Designing a minibinder against the LppP/LprE lipoprotein

This site on the LppP/LprE lipoprotein of Corynebacterium variabile mixes aromatic side chains with acidic loops and a few basic residues. A binder has to cover the nonpolar surface while leaving the charged and polar groups either paired or in water.

Target sequence: MDPDSPVITSHTADVPAPELDGMTWVYHGESNYDPCAALSYATVVQSEVGDAQFQSQLMLFHDGEYLGVGTDTVQQHTEVVDSGDDFVTVRYKDYEALRDSGEPFAAAPKYTTVVTYRWVGDHVEPEGRIPNLD

Starting binder, 78 residues: GKYRLRLEVKVTKKTSRKELRQLAYKAAKELEKDPELSNALAKYAKKNGASVDEVIFFVLLVQKHKGKGDVAEHTFSD

This is the structural model for those sequences.
Amino acid sequence: MDPDSPVITSHTADVPAPELDGMTWVYHGESNYDPCAALSYATVVQSEVGDAQFQSQLMLFHDGEYLGVGTDTVQQHTEVVDSGDDFVTVRYKDYEALRDSGEPFAAAPKYTTVVTYRWVGDHVEPEGRIPNLD
Amino acid sequence: GKYRLRLEVKVTKKTSRKELRQLAYKAAKELEKDPELSNALAKYAKKNGASVDEVIFFVLLVQKHKGKGDVAEHTFSD
């Protein structure tokens, strides 16, 4: 794996911009990028946010070529919890579930959704519900 | 302590997620005019692994879901 590959940083501008004017995506080295893997990932986070993730996005690659992003909307927290040659498993904060619970923001750690992205021979198939779409 | 975050903003079901983030960013800056509340919210956000804007964004997301009213409120303890 090569988390320092210029292929990653050459595509950060291709990720749709953060949902806050004047912000850009920053790559901090979180990746299992491998040009020989059926699926690999990199994560990017919003510029100018200290030690908290306000906005994040998942970048996906097949055989080293950039495919696009993991979610149609920007996510607040993207944590890769497992990965292999053809899959990436991600834990997202689930603000829809938190909202529906009626609990205060402090309950947020109880409301996460896990999605596994898998290369299925000709495309990436997400397994699980992708949160925060509205 | 126990605090009440009160935001006078117009948010409807048609307000986009991008608009909510812009409103949250502006509200975080305005909150600096009330140091006691601002510091309390910053502590609350930090202990929950978040920024102040992220907490405010959630408060506005809840208000958007309700679909009416010009005031969003959230009670928290630091």

All structures and binding outcomes here are computed, and none is measured. At the start, binder helix 1 lies against target Glu19, Leu20 and Asp21, while helices 2 and 3 gather around target Phe105, with helix 3 also reaching target Tyr95 and Arg99. Each variant is made from the parent, the best design up to that point.

1. R17M with A50L is far inferior to the parent by the score. Binder Arg17 in helix 1 forms a salt bridge with target Asp134, and binder Ala50, in a loop, rests on target Phe105. The mutations remove a charge and add bulk, but the variant cannot be placed reliably, so the cause is unresolved.

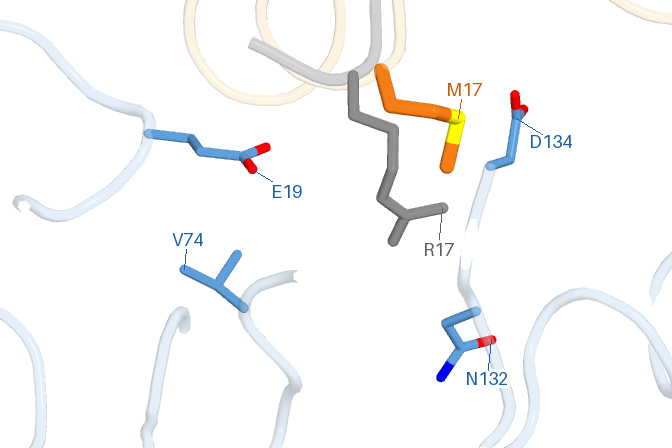
R17M near target Glu19, Asn132 and Asp134, with the old side chain gray, the new one orange and target residues blue. These views use one predicted model apiece and draw its polar contacts as dashes; the text counts only contacts that most of the models share.

2. With R17K and A50R, predicted affinity falls sharply. Binder Lys17 pairs with target Glu96 instead of Asp134. Binder Arg50 keeps contact with target Phe105 and adds hydrogen bonds, but brings its positive charge close to target Lys93. Repulsion may contribute, though neither mutation is tested alone.

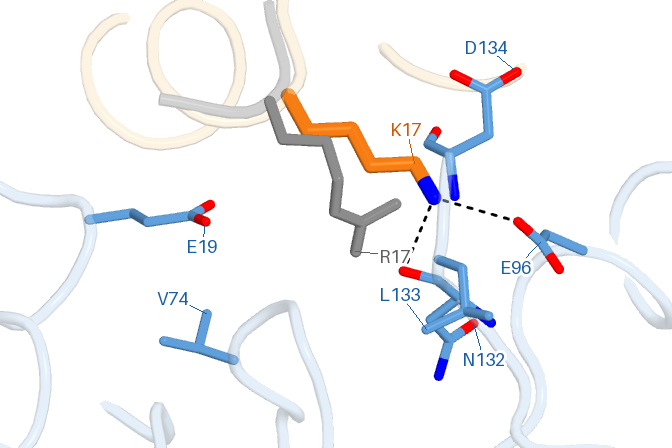
R17K with target Glu96, Asn132 and Asp134.

3. K18R and V55N are expected to reduce affinity greatly. In the parent, binder Lys18 pairs with target Asp21, and binder Val55 in helix 3 lies against target Phe105. Arginine preserves the charge, which makes a polar asparagine beside the ring the likelier problem, but there is no dependable model of the complex to check.

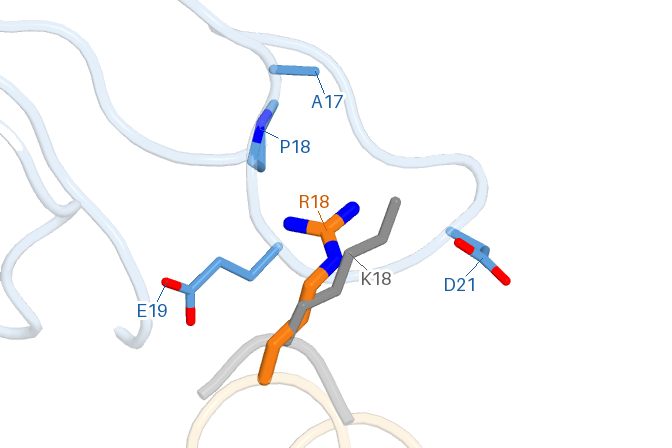
K18R beside target Glu19 and Asp21.

4. A42K with F57W is superior by the score. Binder Phe57 in helix 3 only grazes target Gln76, whereas the larger Trp57 spreads over target Phe54, Gln76 and Tyr95. In helix 2, binder Ala42 has no stable contact and Lys42 just reaches target Asp51. Both mutations carry forward, although binder Glu54 loses its salt bridge to target Lys93.

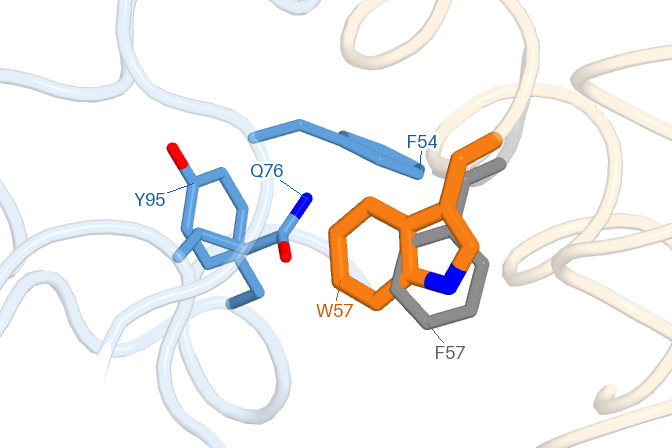
F57W among target Phe54, Gln76 and Tyr95.

5. On the reversion W57F, predicted affinity falls. Binder Phe57 touches target Phe54 and Gln76 but no longer Tyr95, and the returning salt bridge from binder Glu54 to target Lys93 does not compensate. This isolates a benefit of tryptophan, probably the reach of its indole ring, and Trp57 stays.

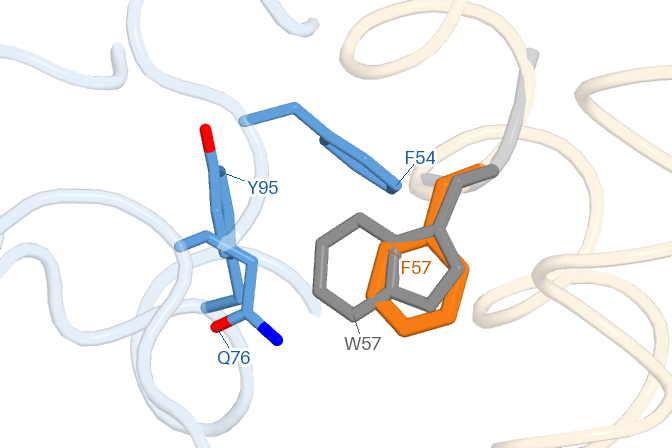
W57F among target Phe54, Gln76 and Tyr95.

6. A50V with E54Y is much inferior by the score. Binder Val50 still touches target Phe105, and binder Tyr54, like the glutamate it replaces, hydrogen bonds to target Tyr95. The negative charge and a hydrogen bond to target His77 are gone, however, and either those losses or the added bulk could be responsible.

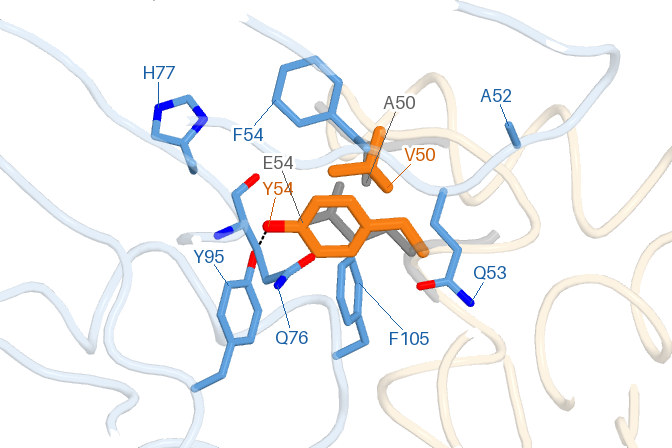
E54Y and A50V with target Gln76, His77, Tyr95 and Phe105.

7. A28Y and S51L are expected to enhance affinity. Binder Ala28 in helix 1 has no lasting contact, but Tyr28 lies on target Ala52 and Phe54 and hydrogen bonds to target Asp51 and the Val49 backbone. Binder Leu51 settles against target Ala52, which serine only brushes. Tyrosine seems well suited to this partly polar loop, but the gain belongs to the pair, and both are kept.

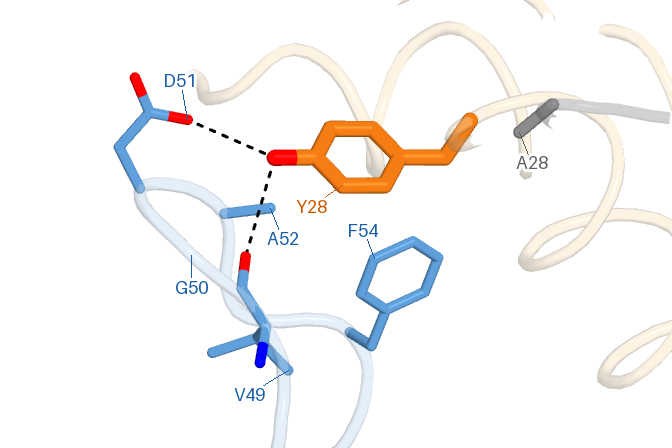
A28Y against target Val49, Asp51, Ala52 and Phe54.

8. With Y28F and W57F, predicted affinity falls. Binder Phe28 retains ring contacts but loses the tyrosine's hydrogen bonds, and binder Phe57 again misses target Tyr95. Since W57F is already unfavorable alone in variant 5, the value of the hydroxyl remains uncertain.

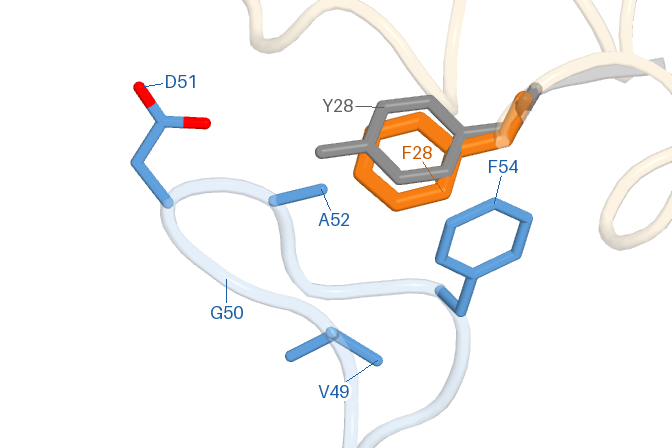
Y28F against target Val49, Asp51, Ala52 and Phe54.

9. V71I is about level with the parent by the score. Neither side chain at this position in binder strand 2 makes a persistent contact with the target, which fits the lack of effect. Val71 stays.

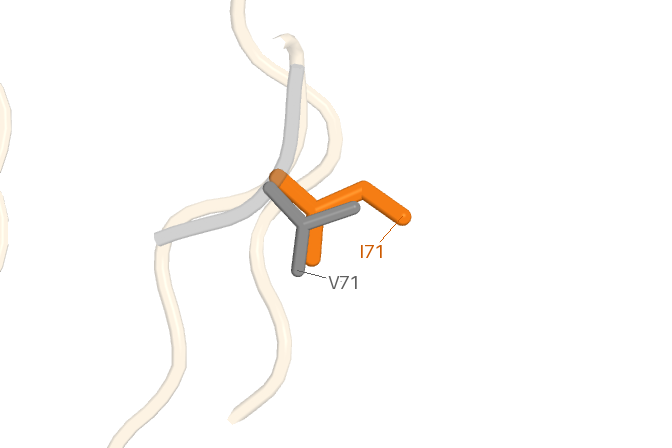
V71I, with no target residue near enough to draw.

10. V62I leaves predicted affinity essentially unchanged. At this position in binder helix 3, valine and isoleucine both lean on target Arg99. The extra carbon finds no new partner, and the parent is retained.

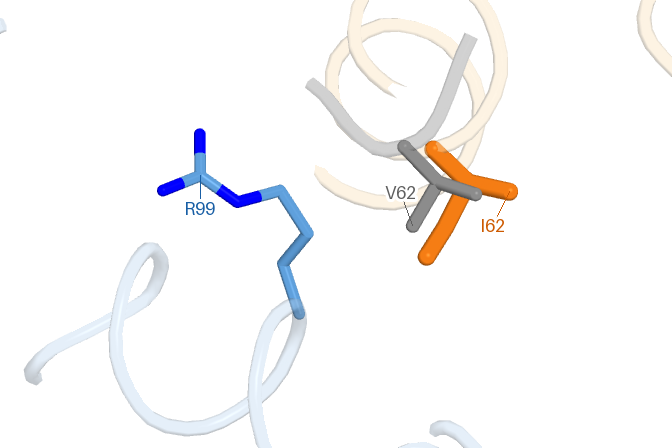
V62I next to target Arg99.

11. R21G is expected to have little effect on affinity. Binder Arg21 in helix 1 makes a salt bridge to target Glu19 and a hydrogen bond to target Gln76, while glycine scarcely reaches the target. Those polar contacts may only just repay the cost of desolvating and ordering an arginine. The mutation is not kept.

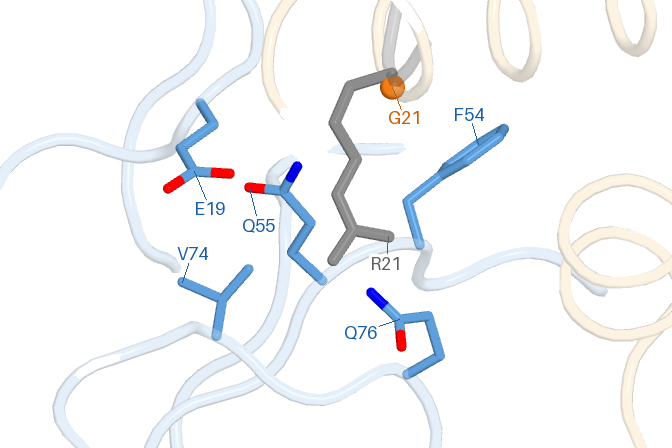
R21G with target Glu19, Gln55 and Gln76.

12. With R21Y, predicted affinity rises. Binder Tyr21 gives up the salt bridge but still touches target Glu19 and Gln55, keeps the hydrogen bond to target Gln76, and adds contacts with target Phe54 and Val74. Given that arginine and glycine perform alike, covering this nonpolar surface is the likely gain. This variant becomes the parent.

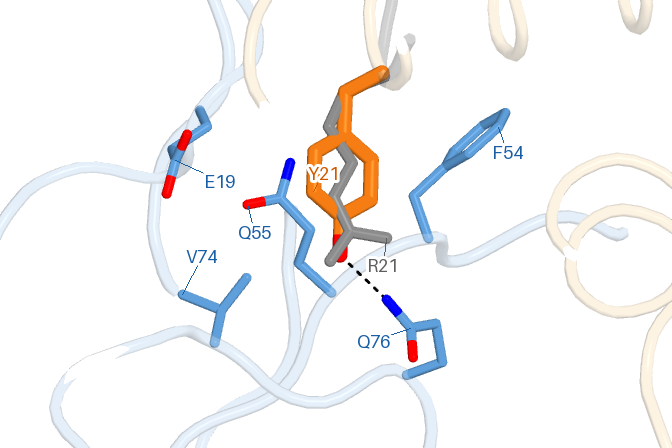
R21Y with target Glu19, Phe54, Gln55, Val74 and Gln76.

13. V55I is far inferior by the score. Both side chains touch target Phe105, so the local contacts do not explain the drop. Farther off, binder Ala24 and Tyr25 lose target Phe54, and binder Tyr28 loses its hydrogen bond to the target Val49 backbone. The added bulk may shift how helix 1 sits.

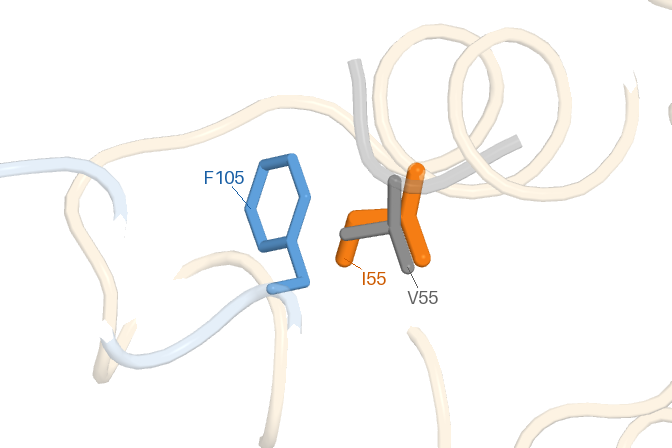
V55I next to target Phe105.

14. A24P with E54D is expected to reduce affinity severely. Binder Pro24 loses alanine's contact with target Phe54 and may distort helix 1. Binder Asp54 keeps the charge but is shorter, and lacks glutamate's salt bridge to target Lys93 and hydrogen bond to target Tyr95. Either mutation could account for the result.

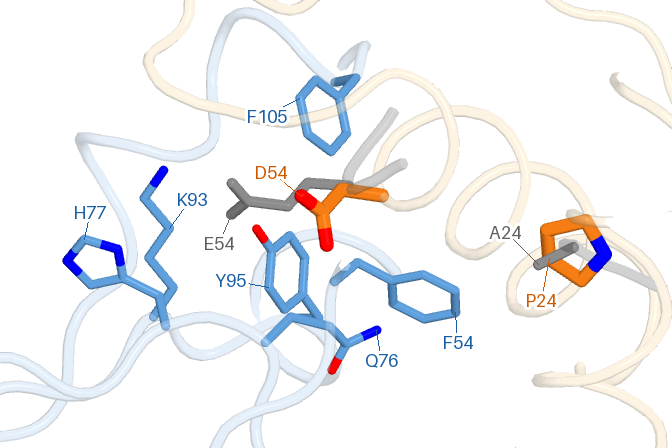
E54D and A24P with target Phe54, Lys93, Tyr95 and Phe105.

15. For D53V with F58Y, predicted affinity falls steeply. Binder Asp53 hydrogen bonds to the target backbone at Gln53 and Phe54, which a valine side chain cannot do. Binder Tyr58 keeps most of phenylalanine's contacts and adds hydrogen bonds to the target backbone at Leu98 and Glu103. Losing the aspartate is a plausible cause, but the effects are not separated.

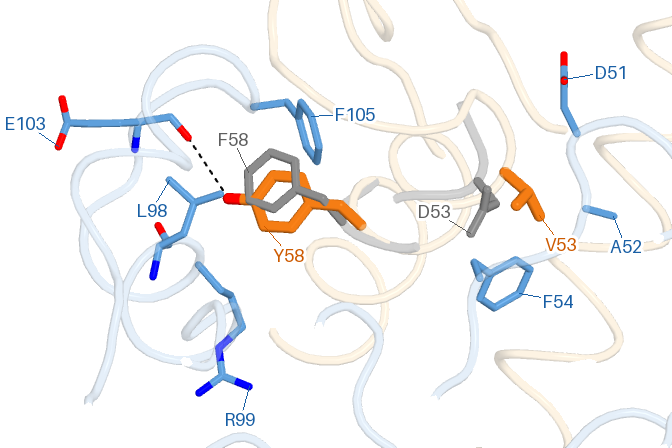
F58Y and D53V with target Phe54, Leu98, Glu103 and Phe105.

16. E54K with F58W is greatly inferior by the score. Binder Trp58 touches the same target residues as Phe58, namely Tyr95, Leu98, Arg99, Pro104 and Phe105. Binder Lys54 reverses the charge and loses the salt bridge to target Lys93, while binder Ala24 and Tyr25 come away from target Phe54.

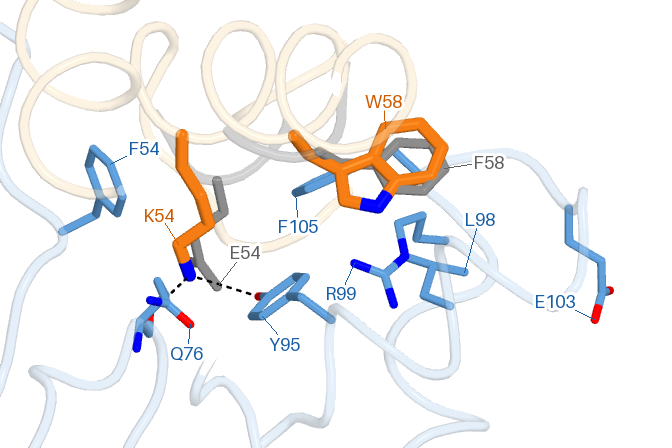
F58W and E54K with target Phe54, Tyr95, Arg99 and Phe105.

17. With E32Q, predicted affinity holds about steady. Binder Glu32 in helix 1 only skims target Gly50, and glutamine makes no lasting contact. Charge at this edge of the interface appears to matter little, and Glu32 stays.

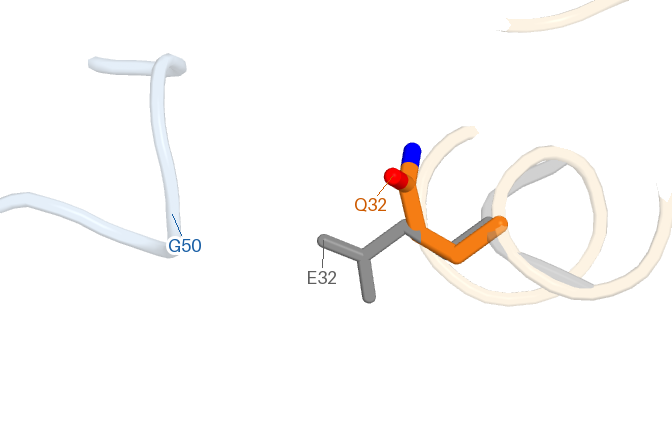
E32Q near target Gly50.

18. E54K alone is expected to reduce affinity greatly. Binder Lys54 loses glutamate's links to target Lys93 and Tyr95 and instead meets target Phe54 and Gln76. This mutation could thus explain variant 16 without F58W. As the variants with tyrosine or aspartate here also fare poorly, both charge and length may matter, although each of those carries a second mutation.

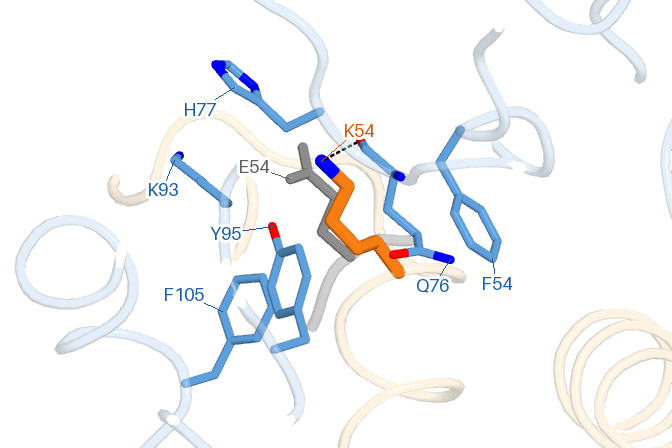
E54K with target Phe54, Gln76, Lys93 and Tyr95.

19. Y28V with F58G is far inferior by the score, and gives no trustworthy bound arrangement. The binder loses both the ring that covers the target loop around Ala52 and the ring that lies against target Tyr95 and Phe105. Glycine may also destabilize helix 3, but the share of each mutation is unknown.

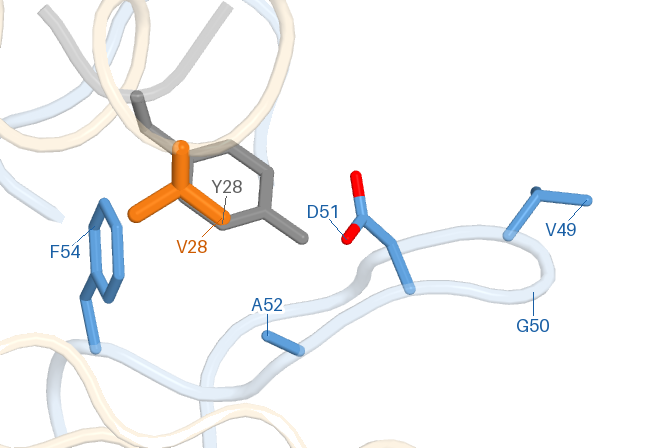
Y28V with target Val49, Asp51, Ala52 and Phe54.

The best design is variant 12, which carries R21Y, A28Y, A42K, S51L and F57W. It is far superior to the start by the score, and its interface is predicted with confidence.

Final sequence: GKYRLRLEVKVTKKTSRKELYQLAYKAYKELEKDPELSNALKKYAKKNGALVDEVIWFVLLVQKHKGKGDVAEHTFSD

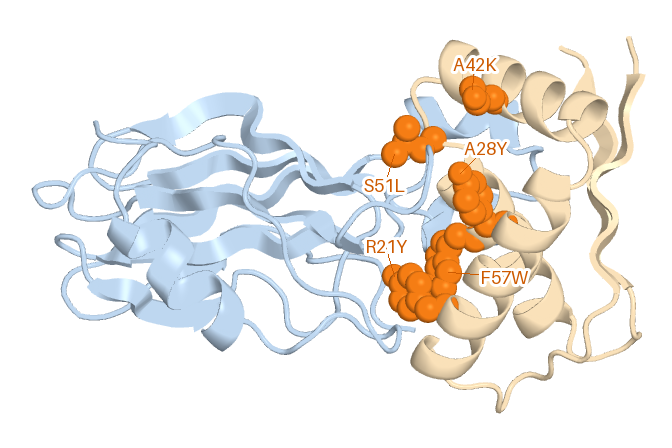
The final complex, with the target pale blue, the binder pale orange and side chains that differ from the start as orange spheres.

The predictions favor a binder that meets this target with aromatic side chains bearing a polar group. Binder Tyr21 and Tyr28 both touch target Phe54 while making hydrogen bonds nearby, and binder Trp57 spans target Gln76 and Tyr95. Single mutations support Tyr21 and Trp57, whereas the gain with Tyr28 is shared with Leu51. Binder Lys42 pairs with target Asp51 in the final model, but is never tested alone.

Around target Phe105, the predictions favor keeping the binder's compact Val55 and its Glu54, which also reaches target Lys93 and Tyr95. Paired mutations suggest, less firmly, keeping a small Ala50, a hydrogen-bonding Asp53 and an aromatic Phe58 in the binder. Conservative changes at binder positions 32, 62 and 71 make little predicted difference. The clearest things to avoid are lysine at binder position 54 and the extra bulk of isoleucine at 55, with weaker evidence against larger residues at 50 and against proline at 24 or glycine at 58 within the helices.